A nanobody against the ribonuclease P protein component

The target, the ribonuclease P protein component from Betaproteobacteria: MPKSHRLRKANEFSSVIQFKCSASSEFLQIFAKPNNLAHSRLGLIVASKIEQLAAKRNRVKRLLRELFREQQRDLAGLDMVVRLRRPVIRDDSSRMIDEARALMLQLQRCCG

The starting binder, a nanobody: EVQLVESGGGLVQAGGSLRLSCVASGITISDYWMAWYRQPPGNERDWVATIFRENTYYADSVKGRFTVSRDNAKNTLYLQMNSLEPEDTATYYCWDGRNSIWGQGTLVTVSS

Backbone model:
Amino acid sequence: MPKSHRLRKANEFSSVIQFKCSASSEFLQIFAKPNNLAHSRLGLIVASKIEQLAAKRNRVKRLLRELFREQQRDLAGLDMVVRLRRPVIRDDSSRMIDEARALMLQLQRCCG
Amino acid sequence: EVQLVESGGGLVQAGGSLRLSCVASGITISDYWMAWYRQPPGNERDWVATIFRENTYYADSVKGRFTVSRDNAKNTLYLQMNSLEPEDTATYYCWDGRNSIWGQGTLVTVSS
Repeated sequence: MPKSHRLRKANEFSSVIQFKCSASSEFLQIFAKPNNLAHSRLGLIVASKIEQLAAKRNRVKRLLRELFREQQRDLAGLDMVVRLRRPVIRDDSSRMIDEARALMLQLQRCCG
Repeated sequence: EVQLVESGGGLVQAGGSLRLSCVASGITISDYWMAWYRQPPGNERDWVATIFRENTYYADSVKGRFTVSRDNAKNTLYLQMNSLEPEDTATYYCWDGRNSIWGQGTLVTVSS
């Protein structure tokens, strides 16, 4: 995922969260804010308090980045922050991805 | 065409019980995971319960009081809600994780 497609600074994360356009699921909370770009940007919050093993945090981040890459054209013009709410075991990964896809689509319709 | 139709909502006093139904058509509810969500007045929609295969999952706020189940012969998802509190007042939605389809919602009002 290219550097231009990432939210990197704390104020960028805060700006998206404070816009008050969000949706929640079993595993995720996703925030969105319109941007003035021809593409979308992604910020991830996968706290060690929620998932204690670094390898599992990295797997969650990788799966979400892969989904975001696939959805990039459909999400153009949005900054998104995705926060993990619950640990994801291997058997739950497909449900987490289904949730993420649904929430991103919902927010594209509501916030975009 | 996939459709989900919720019913069973209404006005109930605190401490009471309700059973919500979600009748599905165009899909077989046993083939994939299904969930209940709720949207309190003036708030975002949030996850309540999930059923997947032989497993059920619950939000902390409803655990021990709500039970999700399904009847495959009737293609119907249920939410049994016991010990209702005013904070449970919301429109309740059925969700199909595979197709990202929502029902129209059924209103539950819990009076004190």

The site combines a target helix bearing Arg95, Asp98, Glu99 and Ala102 with a strand and loop running from Ser22 to Glu26. The binder meets the helix with aromatic residues from its complementarity-determining regions (CDRs): Tyr32, Trp33, Phe52 and Trp95. Its framework residues Tyr37, Glu44 and Trp47 meet the strand and loop, and its Asp46 forms a salt bridge with target Arg85. Numbering is sequential along each chain and follows no antibody scheme.

All structures and binding outcomes described here are computed, not measured. At each step, a script makes substitutions in the current lead, the best binder design so far.

Step 1 makes W33V in CDR1, where the tryptophan lies against target Arg95, Asp98 and Glu99 and hydrogen-bonds to Asp98. The variant is predicted to bind far worse than the starting design. No reliable complex emerges, probably because valine is too small to cover this stretch of helix.

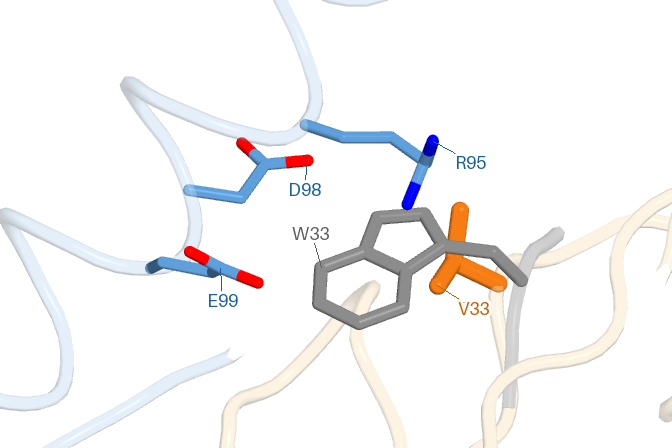
W33V overlaid on the lead's pose, with the old side chain gray, the new one orange, and target Arg95, Asp98 and Glu99 blue. Dashes in these pictures mark polar contacts in a single prediction; the text goes by what most predictions agree on, which may be fewer bonds.

Step 2 is Y32R/Y58W. Tyr32 rests on target Asp98 and hydrogen-bonds to it, while Tyr58 in CDR2 grazes target Arg86. The pair greatly underperforms in silico, leaving the binding mode uncertain. Arginine could in principle pair with aspartate but may be a poor replacement for the ring; the bulkier tryptophan could also be responsible.

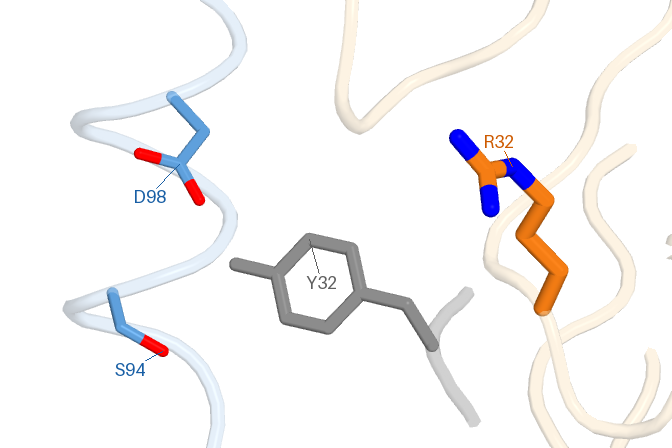
Y32R beside target Ser94 and Asp98.

Step 3, W33D, puts an acid in place of the indole that spans target Arg95, Asp98 and Glu99. It is expected to reduce affinity sharply. The binder finds no dependable position, plausibly because aspartate gives up the broad packing surface and brings negative charge near two target carboxylates.

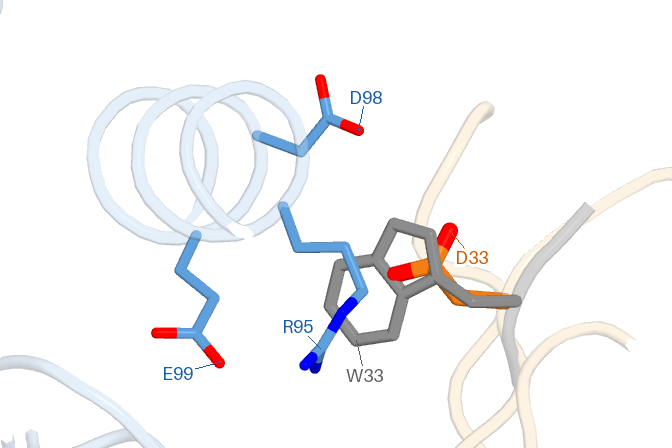
W33D overlaid on the lead's pose, with target Arg95, Asp98 and Glu99.

In step 4, Y57L replaces a CDR2 tyrosine that lightly touches target Glu26, Asp92 and Arg95. The substitution is predicted to be strongly deleterious, and no clear pose results. Such slight contacts do not explain so large an effect, although the ring may help shape the loop.

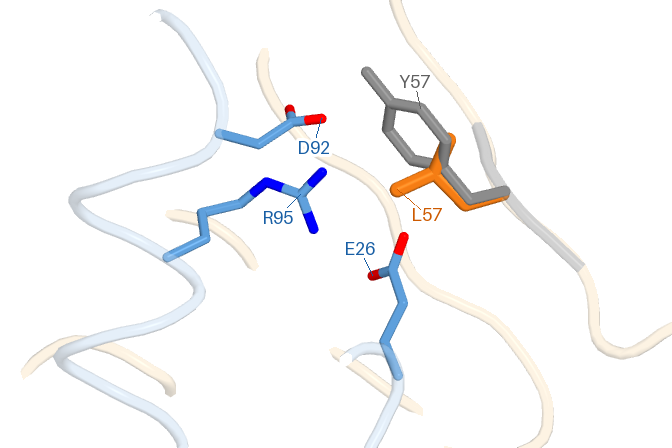
Y57L superimposed on the lead's pose near target Glu26, Asp92 and Arg95.

Step 5 makes F52Y/T56P in CDR2. Phe52 lies against target Arg95, and Thr56 has no consistent target contact. The variant outperforms the starting design in silico and becomes the current lead. Tyr52 keeps the contact with target Arg95, while Pro56 gains none. The hydroxyl may suit the polar surroundings, or proline may stiffen the loop, but their effects cannot be separated.

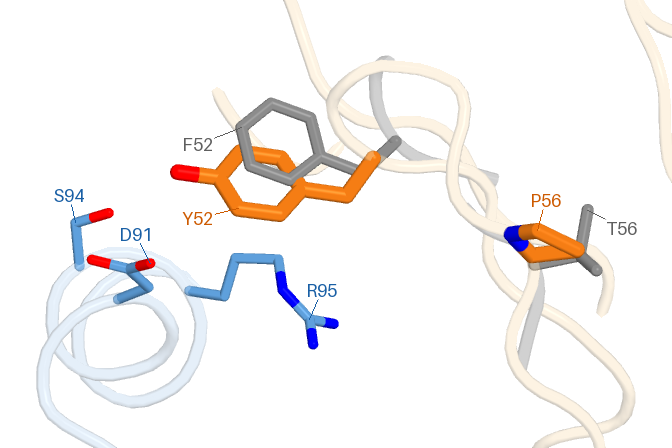
F52Y/T56P with target Asp91, Ser94 and Arg95.

Step 6, G97A, adds a methyl group to a CDR3 residue that brushes target Asp98. This is predicted to be beneficial, and it is carried forward with F52Y/T56P. Ala97 still only brushes the aspartate, but contacts change elsewhere. Binder Arg45 and Trp47 gain backbone-to-backbone hydrogen bonds with target Ser24, and binder Tyr32 picks up the hydrogen bond to target Asp98 also seen at the start. Binder Thr50 loses its hydrogen bond to target Glu26, while binder Trp47 and Trp95 lose their packing against target Arg86 and Glu99, respectively. Alanine, less flexible than glycine, may restrain CDR3 in a way that seats the framework against the strand.

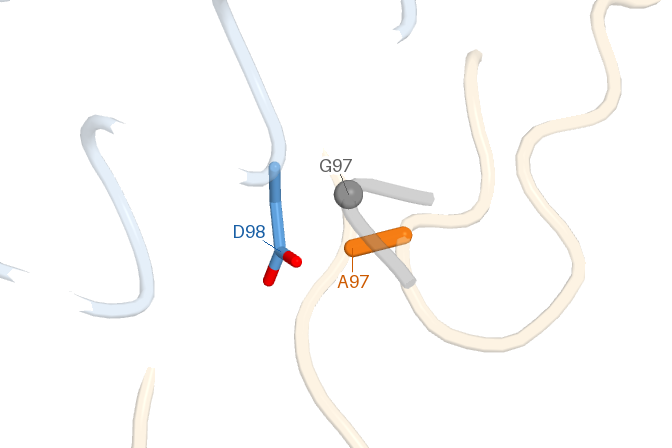
G97A next to target Asp98.

Step 7 introduces two rings with T50F/S100F. Thr50 in CDR2 now only skims target Glu26 and Arg95, as Ser100 in CDR3 does target Ala102. Predicted binding is far worse than for the current lead, with no credible arrangement of the partners. Crowding at either position is a possible cause.

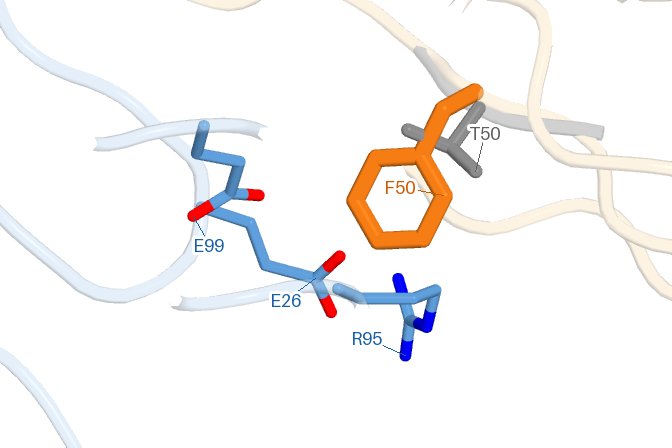
T50F overlaid on the lead's pose, with target Glu26, Arg95 and Glu99.

Step 8, N99H/S100N, alters neighbors in CDR3. Asn99 has no stable target partner, and Ser100 just reaches target Ala102. A large reduction in affinity is expected. The complex is poorly defined, and the sparse original contacts do not reveal which substitution matters.

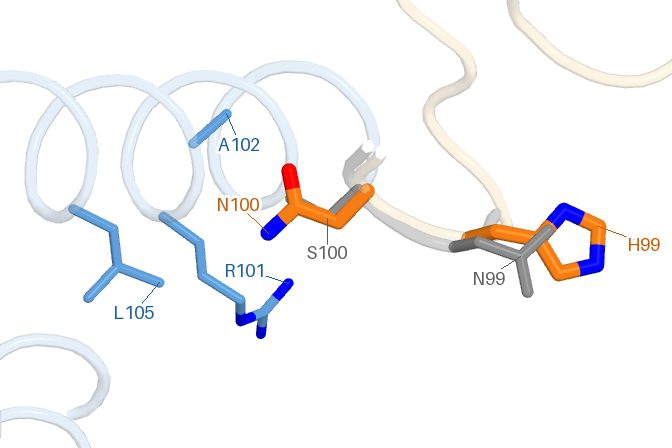
N99H/S100N placed on the lead's pose beside target Arg101, Ala102 and Leu105.

In step 9, T50A trims the threonine that lightly contacts target Glu26 and Arg95. The variant underperforms in silico by a wide margin and yields no reliable pose. Threonine's hydroxyl or branched shape may support the surrounding binder residues, a role its target contacts would not show.

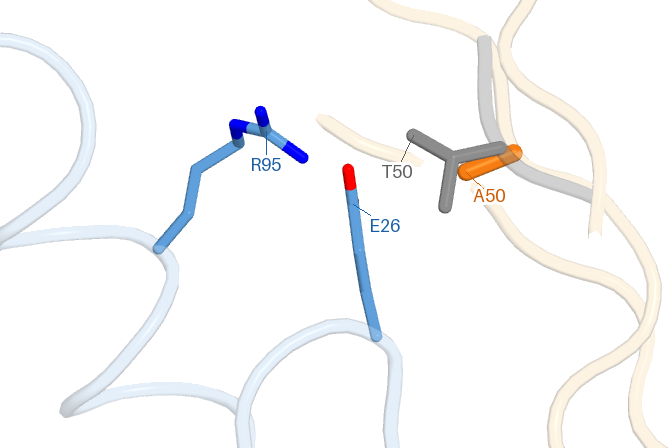
T50A overlaid on the lead's pose near target Glu26 and Arg95.

Step 10 is D31R/S100N. Asp31 in CDR1 makes no lasting target contact, while Ser100 grazes target Ala102. The combination is predicted to be highly deleterious, and the binder cannot be placed with confidence. Reversing a charge next to binder Tyr32 and Trp33 might disturb that loop, but neither substitution is tested alone.

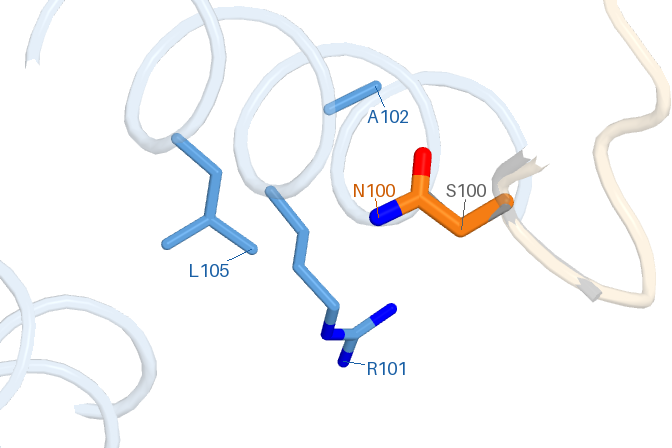
S100N superimposed on the lead's pose, with target Arg101, Ala102 and Leu105.

Step 11, Y32R/S100N, replaces the tyrosine bonded to target Asp98 and the serine bordering target Ala102. The variant is predicted to bind much worse. Its pose is unresolved, as in step 2, and the shared Y32R suggests, without proving it, that opposite charge alone is not enough beside this aspartate.

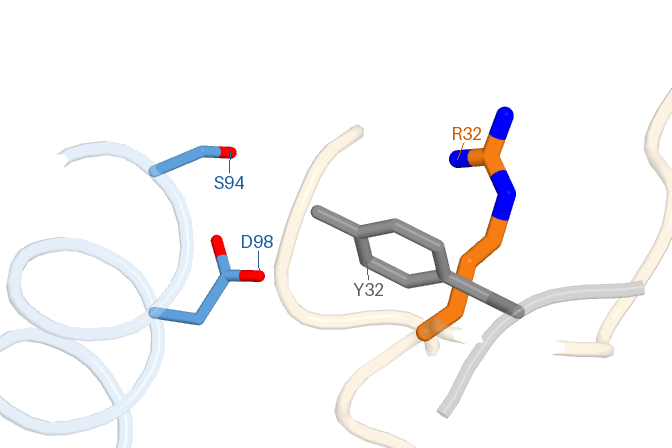
Y32R with target Ser94 and Asp98.

Step 12 makes W95R in CDR3, where the current lead's tryptophan presses against target Asp98 and Ala102. The substitution is expected to reduce affinity greatly. No convincing complex forms. A flexible, charged chain probably cannot reproduce the broad surface that an indole lays over a small helix residue such as alanine.

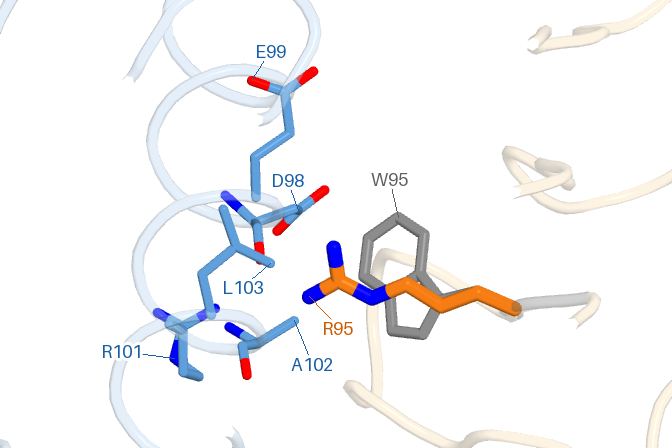
W95R overlaid on the lead's pose, with target Asp98, Glu99, Arg101, Ala102 and Leu103.

In step 13, Y32S/Y52R exchanges the tyrosines lying on target Asp98 and Arg95, respectively. The pair falls far below the current lead in silico, with no settled binding mode. Serine is probably too short to stand in for Tyr32, and the new arginine may repel target Arg95.

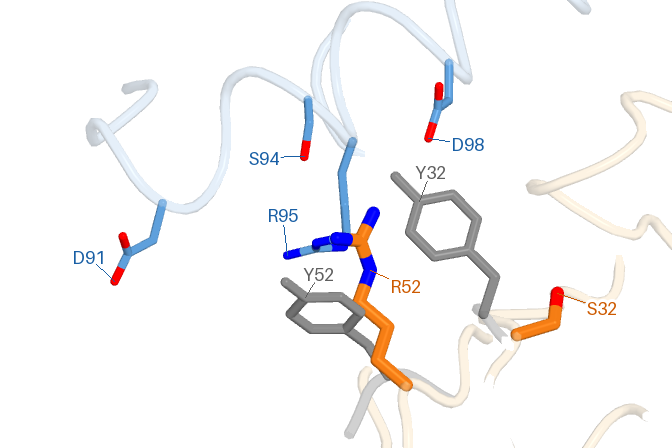
Y32S/Y52R placed on the lead's pose near target Asp91, Ser94, Arg95 and Asp98.

Step 14 is T50Q/Y52D. Thr50 skims target Glu26 and Arg95, and Tyr52 lies along that arginine. The change is predicted to be strongly deleterious. Gln50 makes a hydrogen bond to target Glu99, but Asp52 scarcely reaches target Arg95, and the binder shifts. Its Tyr37 and Trp47 gain contacts with target Ser24, and its Tyr57 with target Glu26. However, binder Tyr32 and Trp33 lose their hydrogen bonds to target Asp98, and Tyr37 comes off target Ser25. The new contacts apparently do not repay those losses.

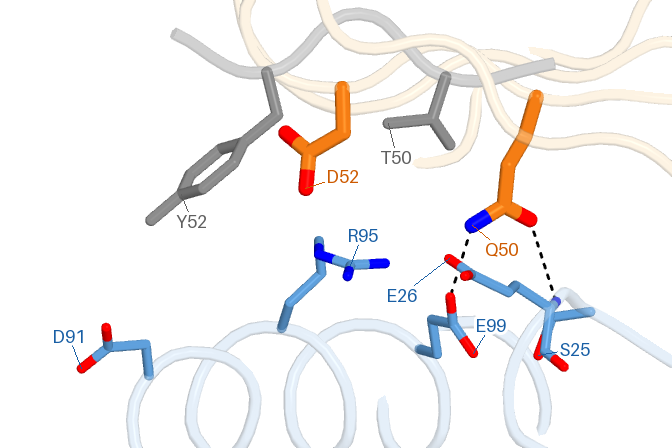
T50Q/Y52D among target Ser25, Glu26, Asp91, Arg95 and Glu99.

Step 15, T50R, puts a long, basic side chain where threonine lightly meets target Glu26 and Arg95. Much weaker binding is predicted, and no trustworthy pose is found. Since alanine also fares poorly here, the position seems to need something close to threonine's size and shape.

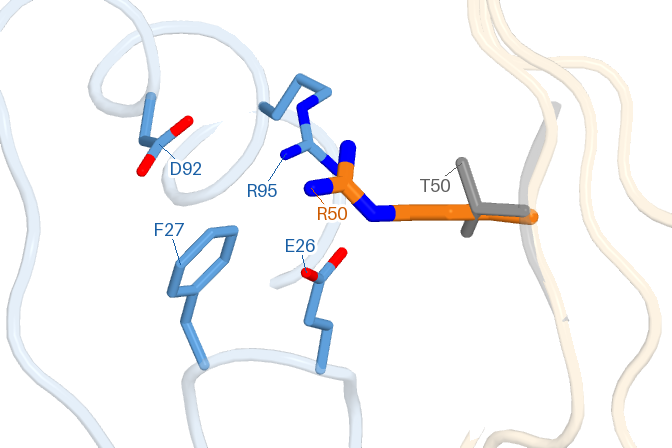
T50R overlaid on the lead's pose, with target Glu26, Phe27, Asp92 and Arg95.

Step 16, Y52F/A97Q, restores the original ring against target Arg95 and lengthens the residue that brushes target Asp98. The variant underperforms severely in silico, and its placement is uncertain. Because Phe52 is accommodated in the starting design, suspicion falls on the bulk of Gln97, though the lost hydroxyl may contribute.

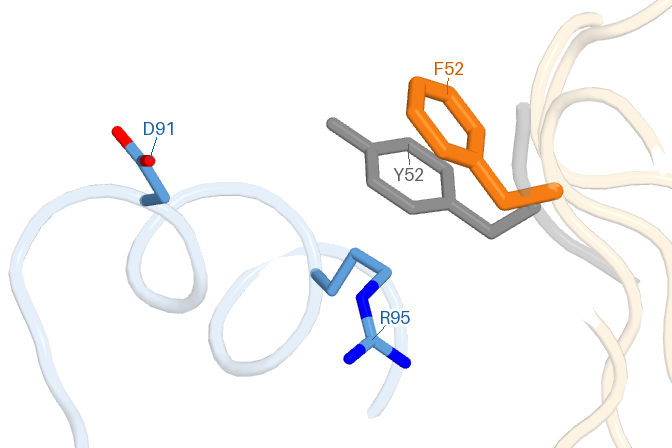
Y52F superimposed on the lead's pose beside target Asp91 and Arg95.

Step 17 makes Y32N/W33F. Both original residues pack against and hydrogen-bond to target Asp98, and Trp33 also covers target Arg95 and Glu99. The variant is predicted to bind worse. Phe33 retains the packing but cannot form the hydrogen bond, and Asn32 has no persistent contact. The binder shifts, so that its Tyr52 engages target Ser94 and Asp98 while its framework loses hydrogen bonds to target Ser22 and Ser24. A ring at position 33 thus seems to preserve packing that valine and aspartate cannot.

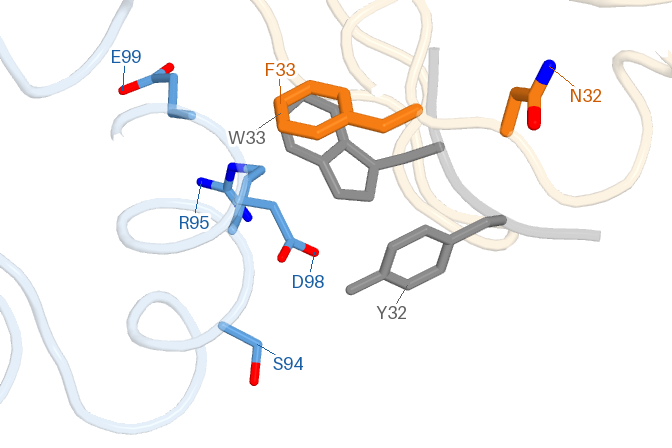
Y32N/W33F with target Ser94, Arg95, Asp98 and Glu99.

In step 18, Y32E/Y52G replaces the rings resting on target Asp98 and Arg95. Affinity is expected to fall steeply, and no well-defined complex remains. Glutamate may repel the target aspartate, while glycine leaves no side chain to cover the arginine.

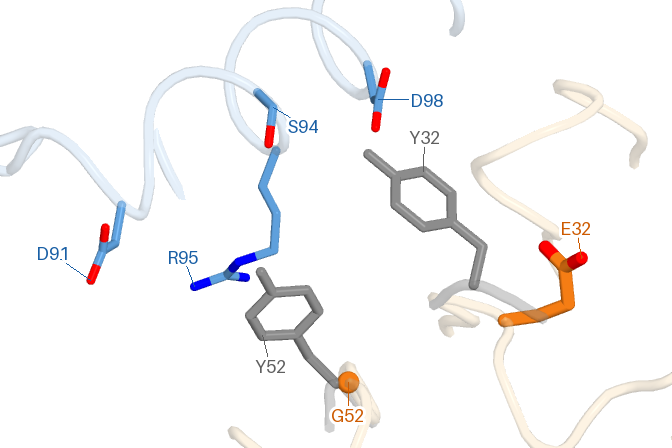
Y32E/Y52G overlaid on the lead's pose, with target Asp91, Ser94, Arg95 and Asp98.

Step 19 makes R98K/S100N in CDR3. Binder Arg98 has no regular target contact, and Ser100 grazes target Ala102. The pair is expected to enhance affinity, and the variant becomes the current lead. Asn100 now packs against target Ala102, while Lys98 finds no steady partner. The closer fit may help, but the gain belongs to the pair. Asn100 is tolerated here, which suggests that its companion substitutions drive the losses in steps 8, 10 and 11.

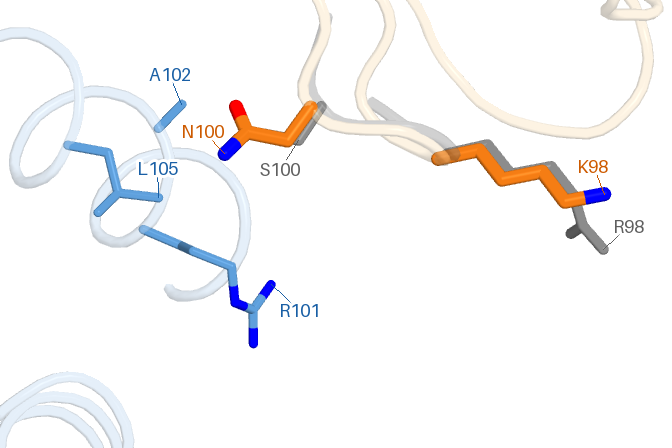
R98K/S100N near target Arg101, Ala102 and Leu105.

The best design overall carries F52Y/T56P/G97A/R98K/S100N. Its interface is modelled with confidence, and it is predicted to bind far better than the starting design.

Its sequence: EVQLVESGGGLVQAGGSLRLSCVASGITISDYWMAWYRQPPGNERDWVATIYRENPYYADSVKGRFTVSRDNAKNTLYLQMNSLEPEDTATYYCWDAKNNIWGQGTLVTVSS

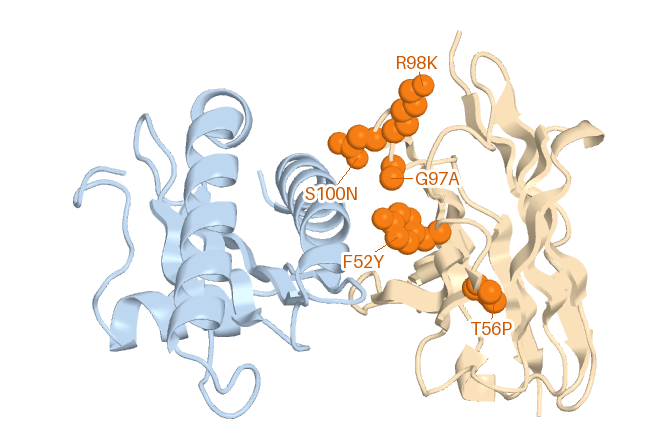
The whole final complex, with the target pale blue, the binder pale orange and the side chains that differ from the start as orange spheres.

Against this target, the predictions favor aromatic side chains over the helix, despite its many charges. Binder Tyr32 and Trp33 combine packing with hydrogen bonds to target Asp98, Tyr52 covers target Arg95, and Trp95 covers target Asp98 and Ala102. Further along, binder Asn100 and Trp102 meet target Ala102 and Leu103, respectively.

The framework carries the rest of the modelled interface. The backbones of binder Arg45 and Trp47 pair with that of target Ser24, and binder Tyr37 and Trp47 rest on target Ser25. Acids suit this region: binder Glu44 hydrogen-bonds to target Ser22, Ser24 and Gln29, and binder Asp46 pairs with target Arg85.

The predictions favor keeping these residues, along with binder Thr50 and Tyr57, whose light contacts understate their importance. They disfavor trading interface rings for small or charged side chains, even beside an opposite charge on the target. The predicted gains come from modest changes in CDR2 and CDR3 that leave the aromatic surface intact.